The target was the transcriptional activator HlyU, from Hyphomicrobiales.

Target sequence: MSLLKKLFGIGGASERPAAPTQEIEHNGFTIRATPFENGGRYQLCGIIVGSDGVEEKFIRADAFGSLEEAVDMTFFKGKQIIDLRNARMPS

Starting minibinder: SRRELERALREVERAMREANSGADSLVSIAENDRLSGREMSAVKSAVSSLSKLLLELQEIISKLQQAIAAA

The predicted pose of the binder on its target:
Amino acid sequence: MSLLKKLFGIGGASERPAAPTQEIEHNGFTIRATPFENGGRYQLCGIIVGSDGVEEKFIRADAFGSLEEAVDMTFFKGKQIIDLRNARMPS
Amino acid sequence: SRRELERALREVERAMREANSGADSLVSIAENDRLSGREMSAVKSAVSSLSKLLLELQEIISKLQQAIAAA
Repeated sequence: MSLLKKLFGIGGASERPAAPTQEIEHNGFTIRATPFENGGRYQLCGIIVGSDGVEEKFIRADAFGSLEEAVDMTFFKGKQIIDLRNARMPS
Repeated sequence: SRRELERALREVERAMREANSGADSLVSIAENDRLSGREMSAVKSAVSSLSKLLLELQEIISKLQQAIAAA
């Protein structure tokens, strides 16, 4: 009935129009898009989550005029990082 | 002063863009060129290092933004 608005100091009962958490899977990894506003634009930022649950944040300097574009580019860069790592064949 | 902090912020943002460009170039090399195993290992290590550098540069940017807001 009442929300847990202030019990743990979240304070963020206010909604955010941008839902920053979108995810795709790529070669057994999860890419979570977490772009953020910077100077009126959305900066490329994300998290790669391995099958073992280890999270690795990545960021680029690129920023875009729309949230949707920033999300798309975050997924693209995340895929590049995963492909380069070749995580399925450690040496 | 605030103006000096803002100039420093712009310089760090520029450095981040340059590091980003270097990382992008190395990824392109790894995708498009035939590299030996040694060369590929070096490229992977360099990209990993640049990725960490970009995270550190963003932390510095965030700290400068906080300092500017407090000034």

All structures here were computed, and every outcome came from comparing how predicted interfaces scored, with nothing measured in a laboratory.

## Candidate 1: L55K

We began with L55K, in the binder's second helix, and the calculation strongly disfavored it. Leu55 had rested against the target's strand residues Lys57, Phe58 and Ile59, whereas with lysine the model could not place the binder reliably. A positive charge probably suited neither this largely nonpolar patch nor the neighboring Lys57.

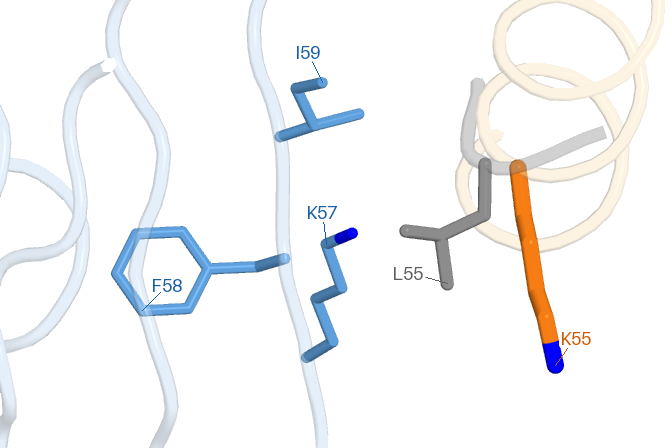
L55K laid onto the parent's pose, with the old side chain gray, the new one orange and target Lys57, Phe58 and Ile59 blue. Throughout, dashed lines are the polar contacts of just the one model drawn; the description keeps to bonds found in a majority of the models.

## Candidate 2: L54P and Q58N

Two swaps in the second helix, L54P and Q58N, gave a candidate inferior by the score. Pro54 leaned on target Ile59, which leucine had only grazed, but proline tends to distort helices. The shorter Asn58 kept glutamine's contact with Ile59 and lost its hydrogen bond to target Gln43. Hydrogen bonds from binder Asn20 to target Arg60 and binder Glu31 to target Gln80 also disappeared. Either swap could have been responsible.

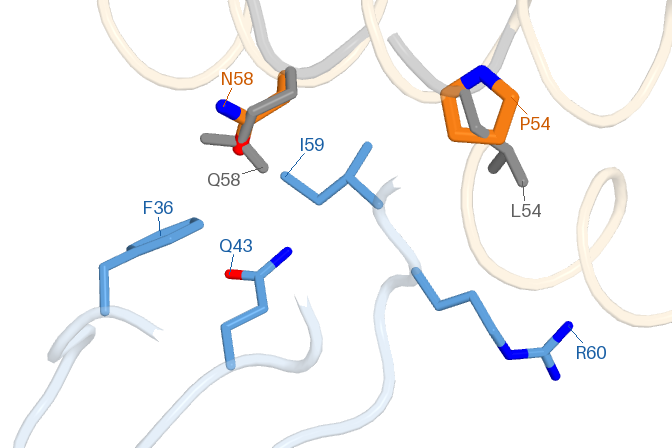
Q58N and L54P beside target Phe36, Gln43, Ile59 and Arg60.

## Candidate 3: A23L

A23L, in the first helix, was favored by the calculation. Alanine had made no lasting contact, while leucine reached Arg60 in a target loop. Binder Leu54 now settled against that arginine too, and binder Asn20 gained a hydrogen bond to target Asp62. Arginine has a hydrocarbon stem beneath its charged tip, which plausibly offered leucine a surface to cover. This candidate became the parent sequence.

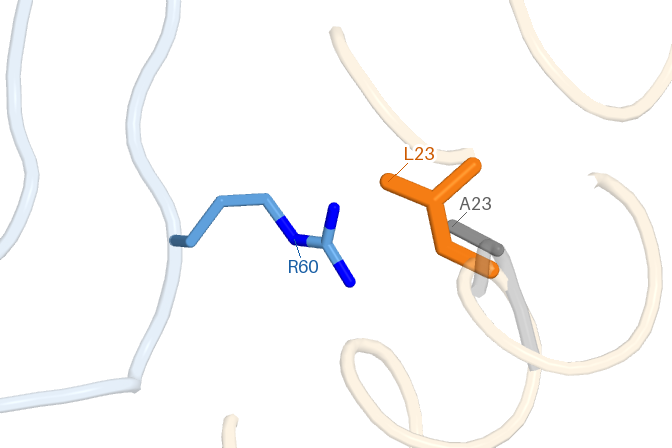
A23L beside target Arg60.

## Candidate 4: L54F

With L54F, the candidate was far inferior to the parent sequence by the score. Leu54 had lain against target Arg60, and phenylalanine left no dependable arrangement of the complex. Both side chains are nonpolar, so the bulk or shape of the ring was the likelier problem.

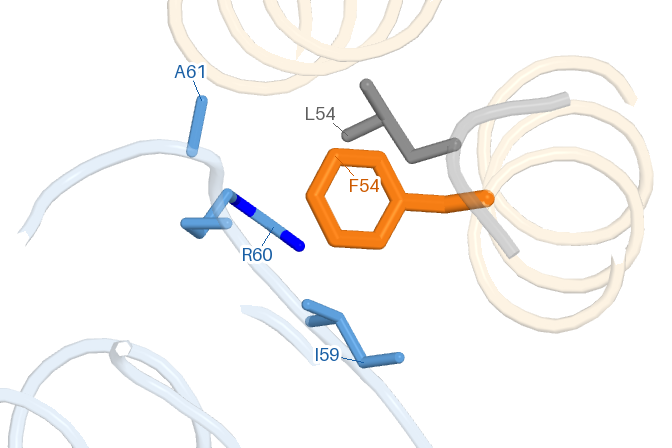
L54F near target Ile59, Arg60 and Ala61.

## Candidate 5: R17K and L55F

The calculation disfavored R17K combined with L55F. In the first helix, position 17 only brushed target Ala61 with either side chain. Phe55 met the same target residues as leucine, Lys57, Phe58 and Ile59, but binder Lys44 lost a hydrogen bond to the backbone of target Ala87. The ring may have shifted the helix, although the two swaps could not be separated.

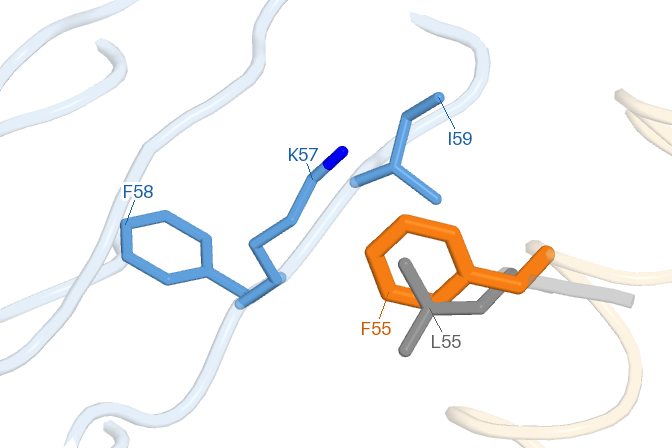
L55F against target Lys57, Phe58 and Ile59.

## Candidate 6: R17Y and L54F

Next came R17Y with L54F, a pair that was heavily disfavored. Arg17 had skimmed target Ala61 and Leu54 had contacted target Arg60, but now no trustworthy complex emerged. L54F had done the same alone, so this told us little about tyrosine at 17.

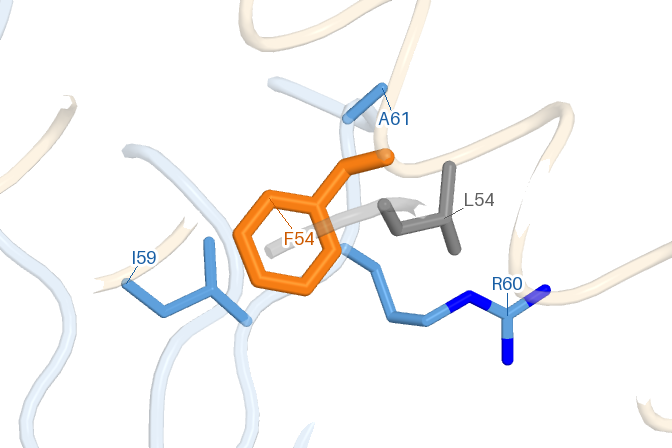
L54F with target Ile59, Arg60 and Ala61.

## Candidate 7: N20Y

N20Y, in the first helix, proved much inferior by the score. Asn20 had nestled against target Arg60 and Ala61, hydrogen bonding to Arg60, Asp62 and the backbone of Ala61. With tyrosine, the binder's placement became uncertain. A large, rigid ring probably could not fit so close to this loop.

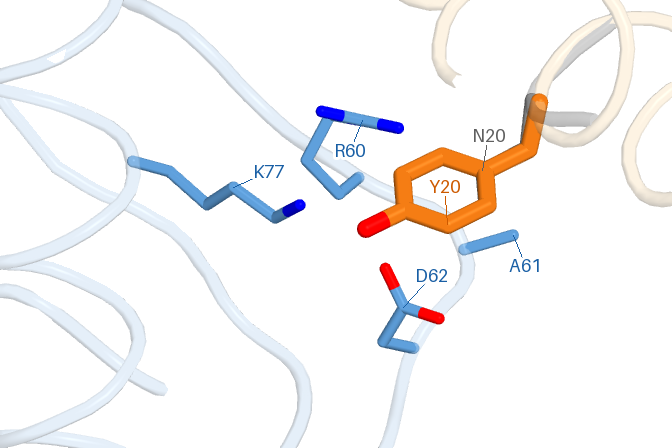
N20Y laid onto the parent's pose near target Arg60, Ala61, Asp62 and Lys77.

## Candidate 8: Q58Y

The swap Q58Y was disfavored by the calculation. Tyrosine kept the contact with target Ile59 and added one with target Phe36, but gave up glutamine's hydrogen bond to target Gln43. Binder Leu54 also came away from target Arg60. Both Asn58 and Tyr58 had now lost the Gln43 bond in inferior candidates, suggesting that glutamine's reach and amide mattered.

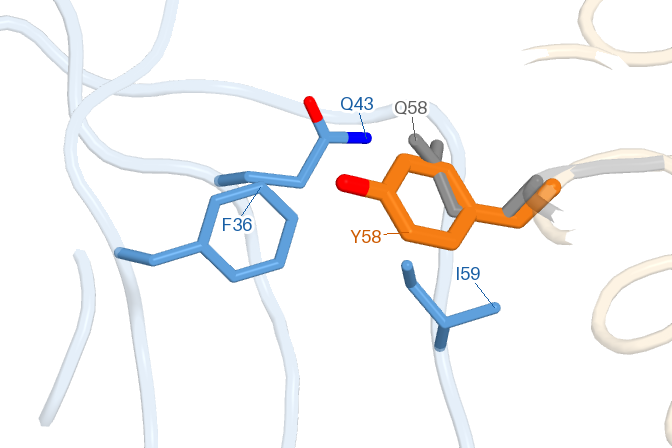
Q58Y among target Phe36, Gln43 and Ile59.

## Candidate 9: N20G

N20G came out about level by the score, and the parent sequence stayed. Glycine surrendered asparagine's hydrogen bonds to the target loop and scarcely reached Arg60. Elsewhere, binder Met16, Val27 and Met40 gained contacts with target Arg60, Gln80 and Ala87 respectively, while binder Leu54 and Leu55 lost some packing. Either the gains compensated, or those hydrogen bonds had been worth less than they looked.

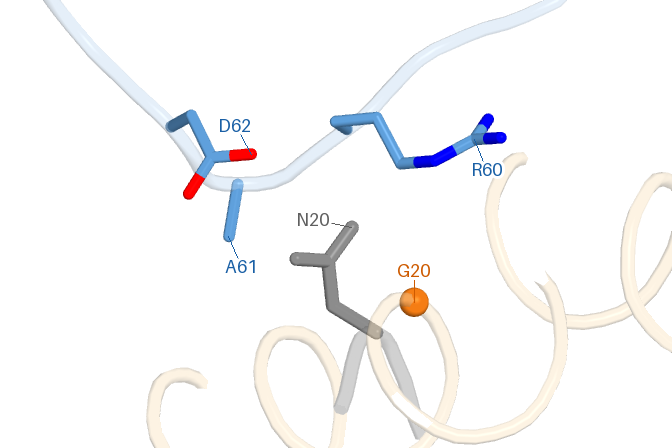
N20G beside target Arg60, Ala61 and Asp62.

## Candidate 10: S48R and A71Q

S48R in the second helix, together with A71Q at the binder's C-terminus, was superior by the score. Neither position touched the target consistently before or after, so the contacts did not explain the gain, and neither swap could be credited alone. Both went into the new parent sequence.

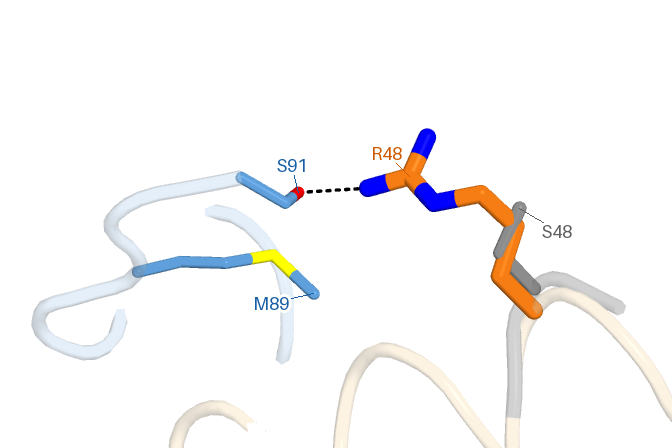
S48R with target Met89 and Ser91.

## Candidate 11: D24N and A30V

The calculation came down heavily against two swaps in the first helix, D24N and A30V. Asp24 had formed salt bridges with target Arg60 and Lys77, despite lying near the like charge of target Asp62, and Ala30 had just grazed target Leu84. The candidate had no reliable placement. Losing the negative charge was a plausible cause, though the bulkier, branched valine may have contributed.

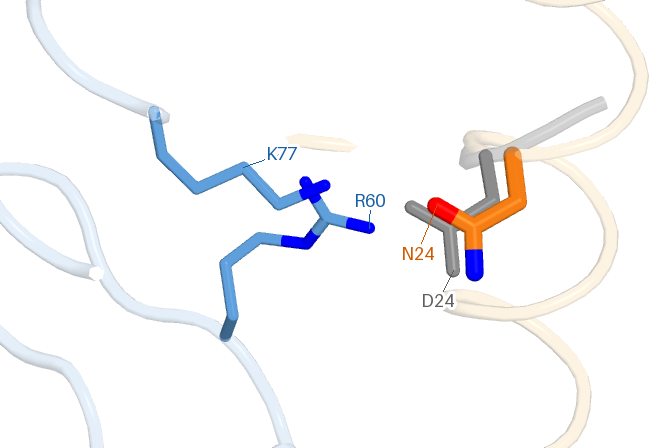
D24N laid onto the parent's pose beside target Arg60 and Lys77.

## Candidate 12: K44M

K44M, in the second helix, was markedly inferior by the score. Lys44 had lain along target Leu84 and hydrogen bonded to the backbone of target Ala87, and methionine yielded no convincing complex. Methionine can imitate lysine's nonpolar stem but lacks its charged amino group, so that tip seemed to matter.

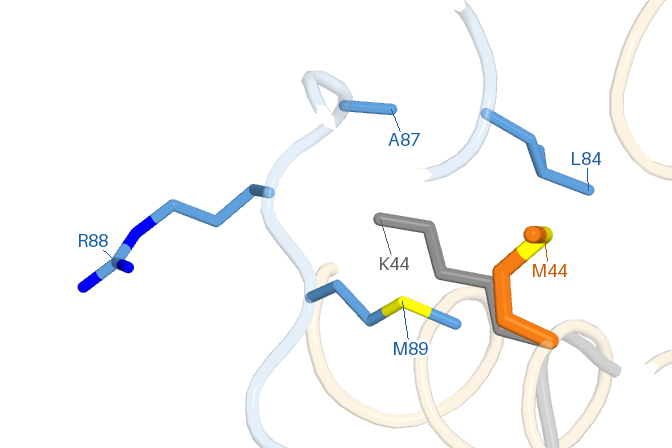
K44M laid onto the parent's pose near target Leu84, Ala87, Arg88 and Met89.

## Candidate 13: K44R and L55A

Pairing K44R with L55A was also strongly disfavored. The model could not settle on a complex, leaving no counterpart to the contacts of Lys44 with target Leu84 and Ala87, or of Leu55 with the target strand. Arginine preserved the charge but changed the shape of the tip, while alanine removed most of a nonpolar side chain. Either might have been enough.

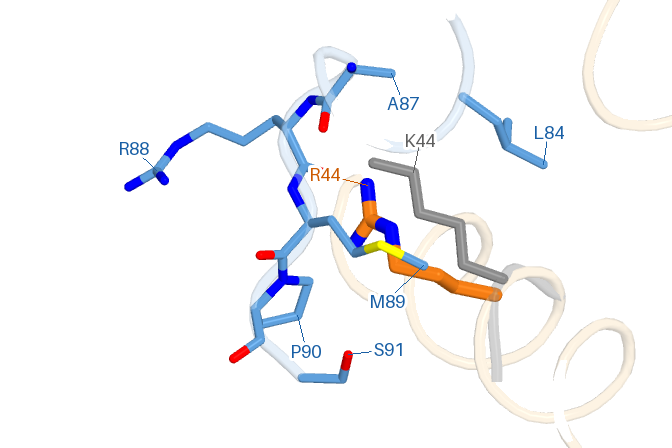
K44R laid onto the parent's pose near target Leu84, Ala87, Arg88 and Met89.

## Candidate 14: S51D

The calculation favored S51D, in the second helix. Serine had had no regular partner, whereas aspartate formed a salt bridge with target Arg60. Binder Asp24 let go of that arginine while keeping target Lys77, and binder Met16 gained a contact with target Ile59. Giving each positive residue its own acidic partner may have been the advantage. S51D was carried into the parent sequence.

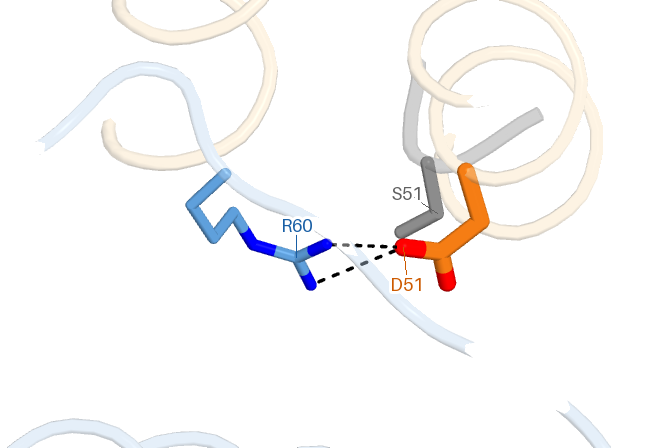
S51D beside target Arg60.

## Candidate 15: M16Y

By the score, M16Y in the first helix was inferior. Methionine had covered target Ile59 and Ala61. Tyrosine kept Ala61 and hydrogen bonded to target Gln43 and the backbone of Arg60, but lost Ile59. Binder Arg48 also gained a salt bridge with target Glu56. The added polar contacts apparently did not make up for methionine's flexible, nonpolar fit.

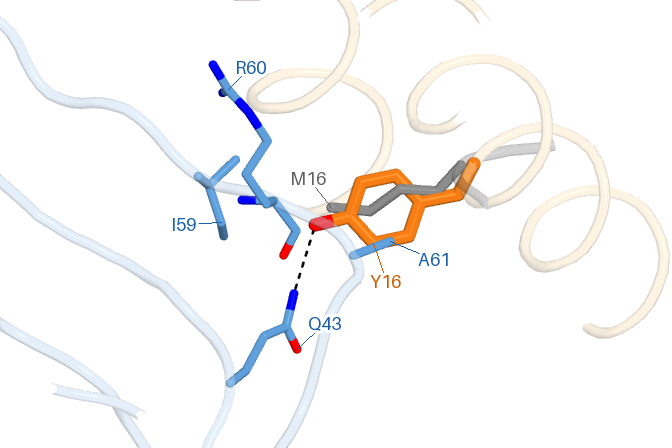
M16Y among target Gln43, Ile59, Arg60 and Ala61.

## Candidate 16: N20Q

N20Q was neither favored nor disfavored to any clear degree, and was not kept. Like asparagine, glutamine lay against target Arg60 and hydrogen bonded to the backbone of Ala61. It added a bond to target Asp62 but no longer packed against Ala61, and binder Met16 lost target Ile59. These changes seemed to cancel.

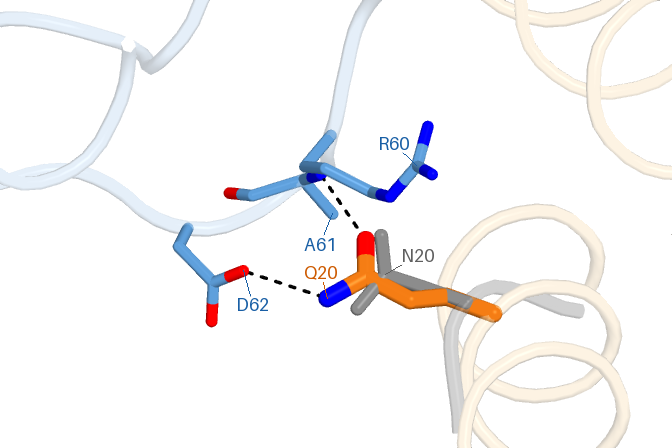
N20Q beside target Arg60, Ala61 and Asp62.

## Candidate 17: L55E

L55E left the candidate far inferior by the score. Leucine's contacts with target Lys57, Phe58 and Ile59 gave way to an uncertain placement, even though glutamate might have paired with Lys57. Charges of both signs had now fared badly here, pointing to a need for nonpolar packing.

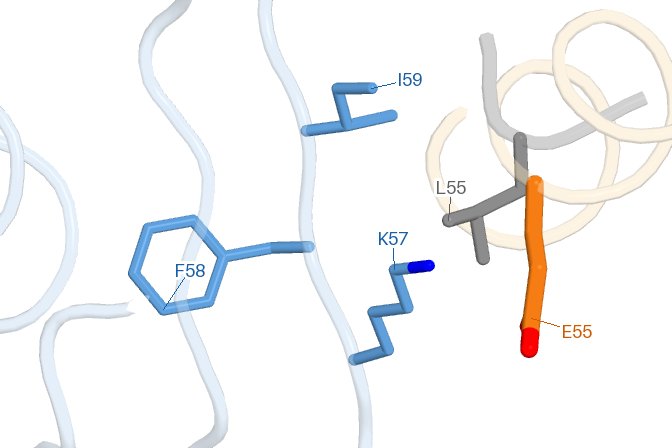
L55E near target Lys57, Phe58 and Ile59.

## Candidate 18: N20D and L55F

The combination of N20D and L55F was strongly disfavored. Both positions retained their contacts, Asp20 with target Arg60 and Ala61, and Phe55 with target Lys57, Phe58 and Ile59. However, Asp20 brought a negative charge close to target Asp62. Repulsion may have hurt, but L55F had already appeared in an inferior candidate, so the cause remained open.

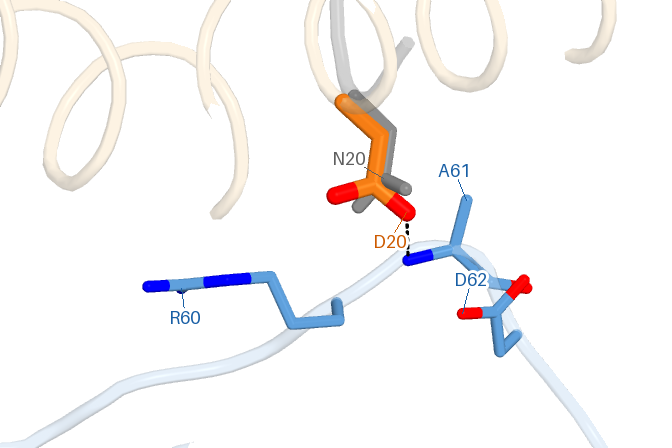
N20D beside target Arg60, Ala61 and Asp62.

## Candidate 19: M16Q and N20K

M16Q with N20K was greatly inferior by the score. Met16 had covered target Ile59 and Ala61, and Asn20 had sat against target Arg60 and Ala61, but the candidate produced no credible complex. Glutamine made a nonpolar contact site polar, and lysine put a long, positive side chain near Arg60. Either or both could have explained the result.

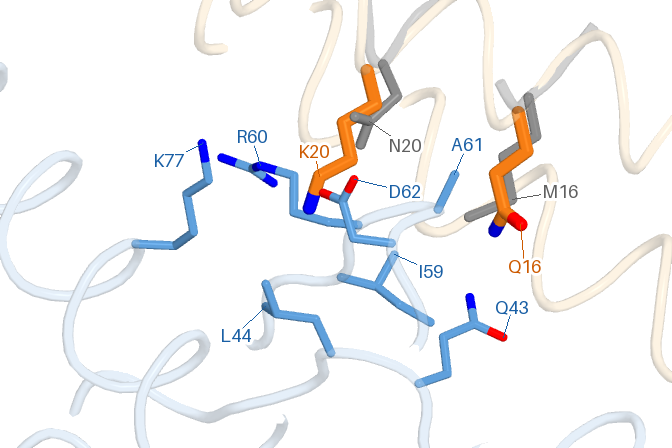
N20K and M16Q laid onto the parent's pose near target Gln43, Ile59, Arg60, Ala61 and Asp62.

## The overall best design

Candidate 14 finished as the best design, carrying A23L, S48R, S51D and A71Q. It was far superior to the starting sequence by the score, and its interface was predicted with confidence.

Final sequence: SRRELERALREVERAMREANSGLDSLVSIAENDRLSGREMSAVKSAVRSLDKLLLELQEIISKLQQAIAAQ

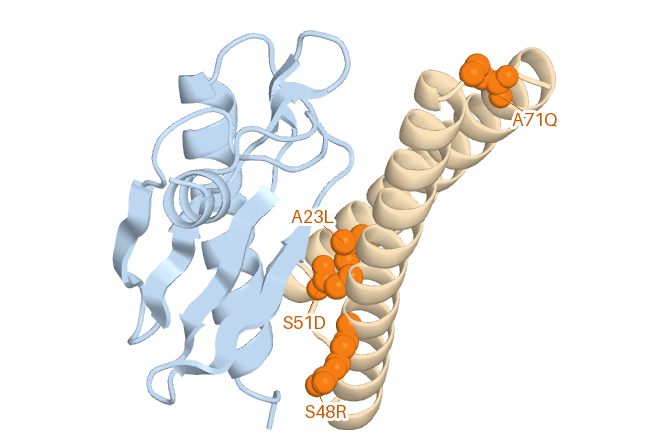
The final complex, with the target pale blue, the binder pale orange and side chains differing from the start as orange spheres.

## What the predictions favored

The predictions favored a binder that surrounded target Arg60, with leucine at 23 for packing and aspartate at 51 for its charge, while binder Asp24 paired with target Lys77. Along the target strand they favored nonpolar, nonaromatic side chains: Leu55 against Lys57, Phe58 and Ile59, and Met16 against Ile59 and Ala61. Glutamine at 58 supplied both packing and a hydrogen bond to target Gln43.

At the other end of the interface, they favored lysine at 44, lying along target Leu84 and reaching the backbone of Ala87. Binder Val47, Glu31 and Met40 met target Leu84, Gln80 and Met89 respectively, though none was varied. Position 20 accepted a small or neutral amide residue, whether glycine, asparagine or glutamine.

The clearest things to avoid were a charge at 55, methionine at 44, and the aromatic rings tried at 16, 20, 54 and 58. Proline at 54, phenylalanine or alanine at 55, a charge at 20 and a neutral residue at 24 were also suspect, but appeared only alongside other swaps.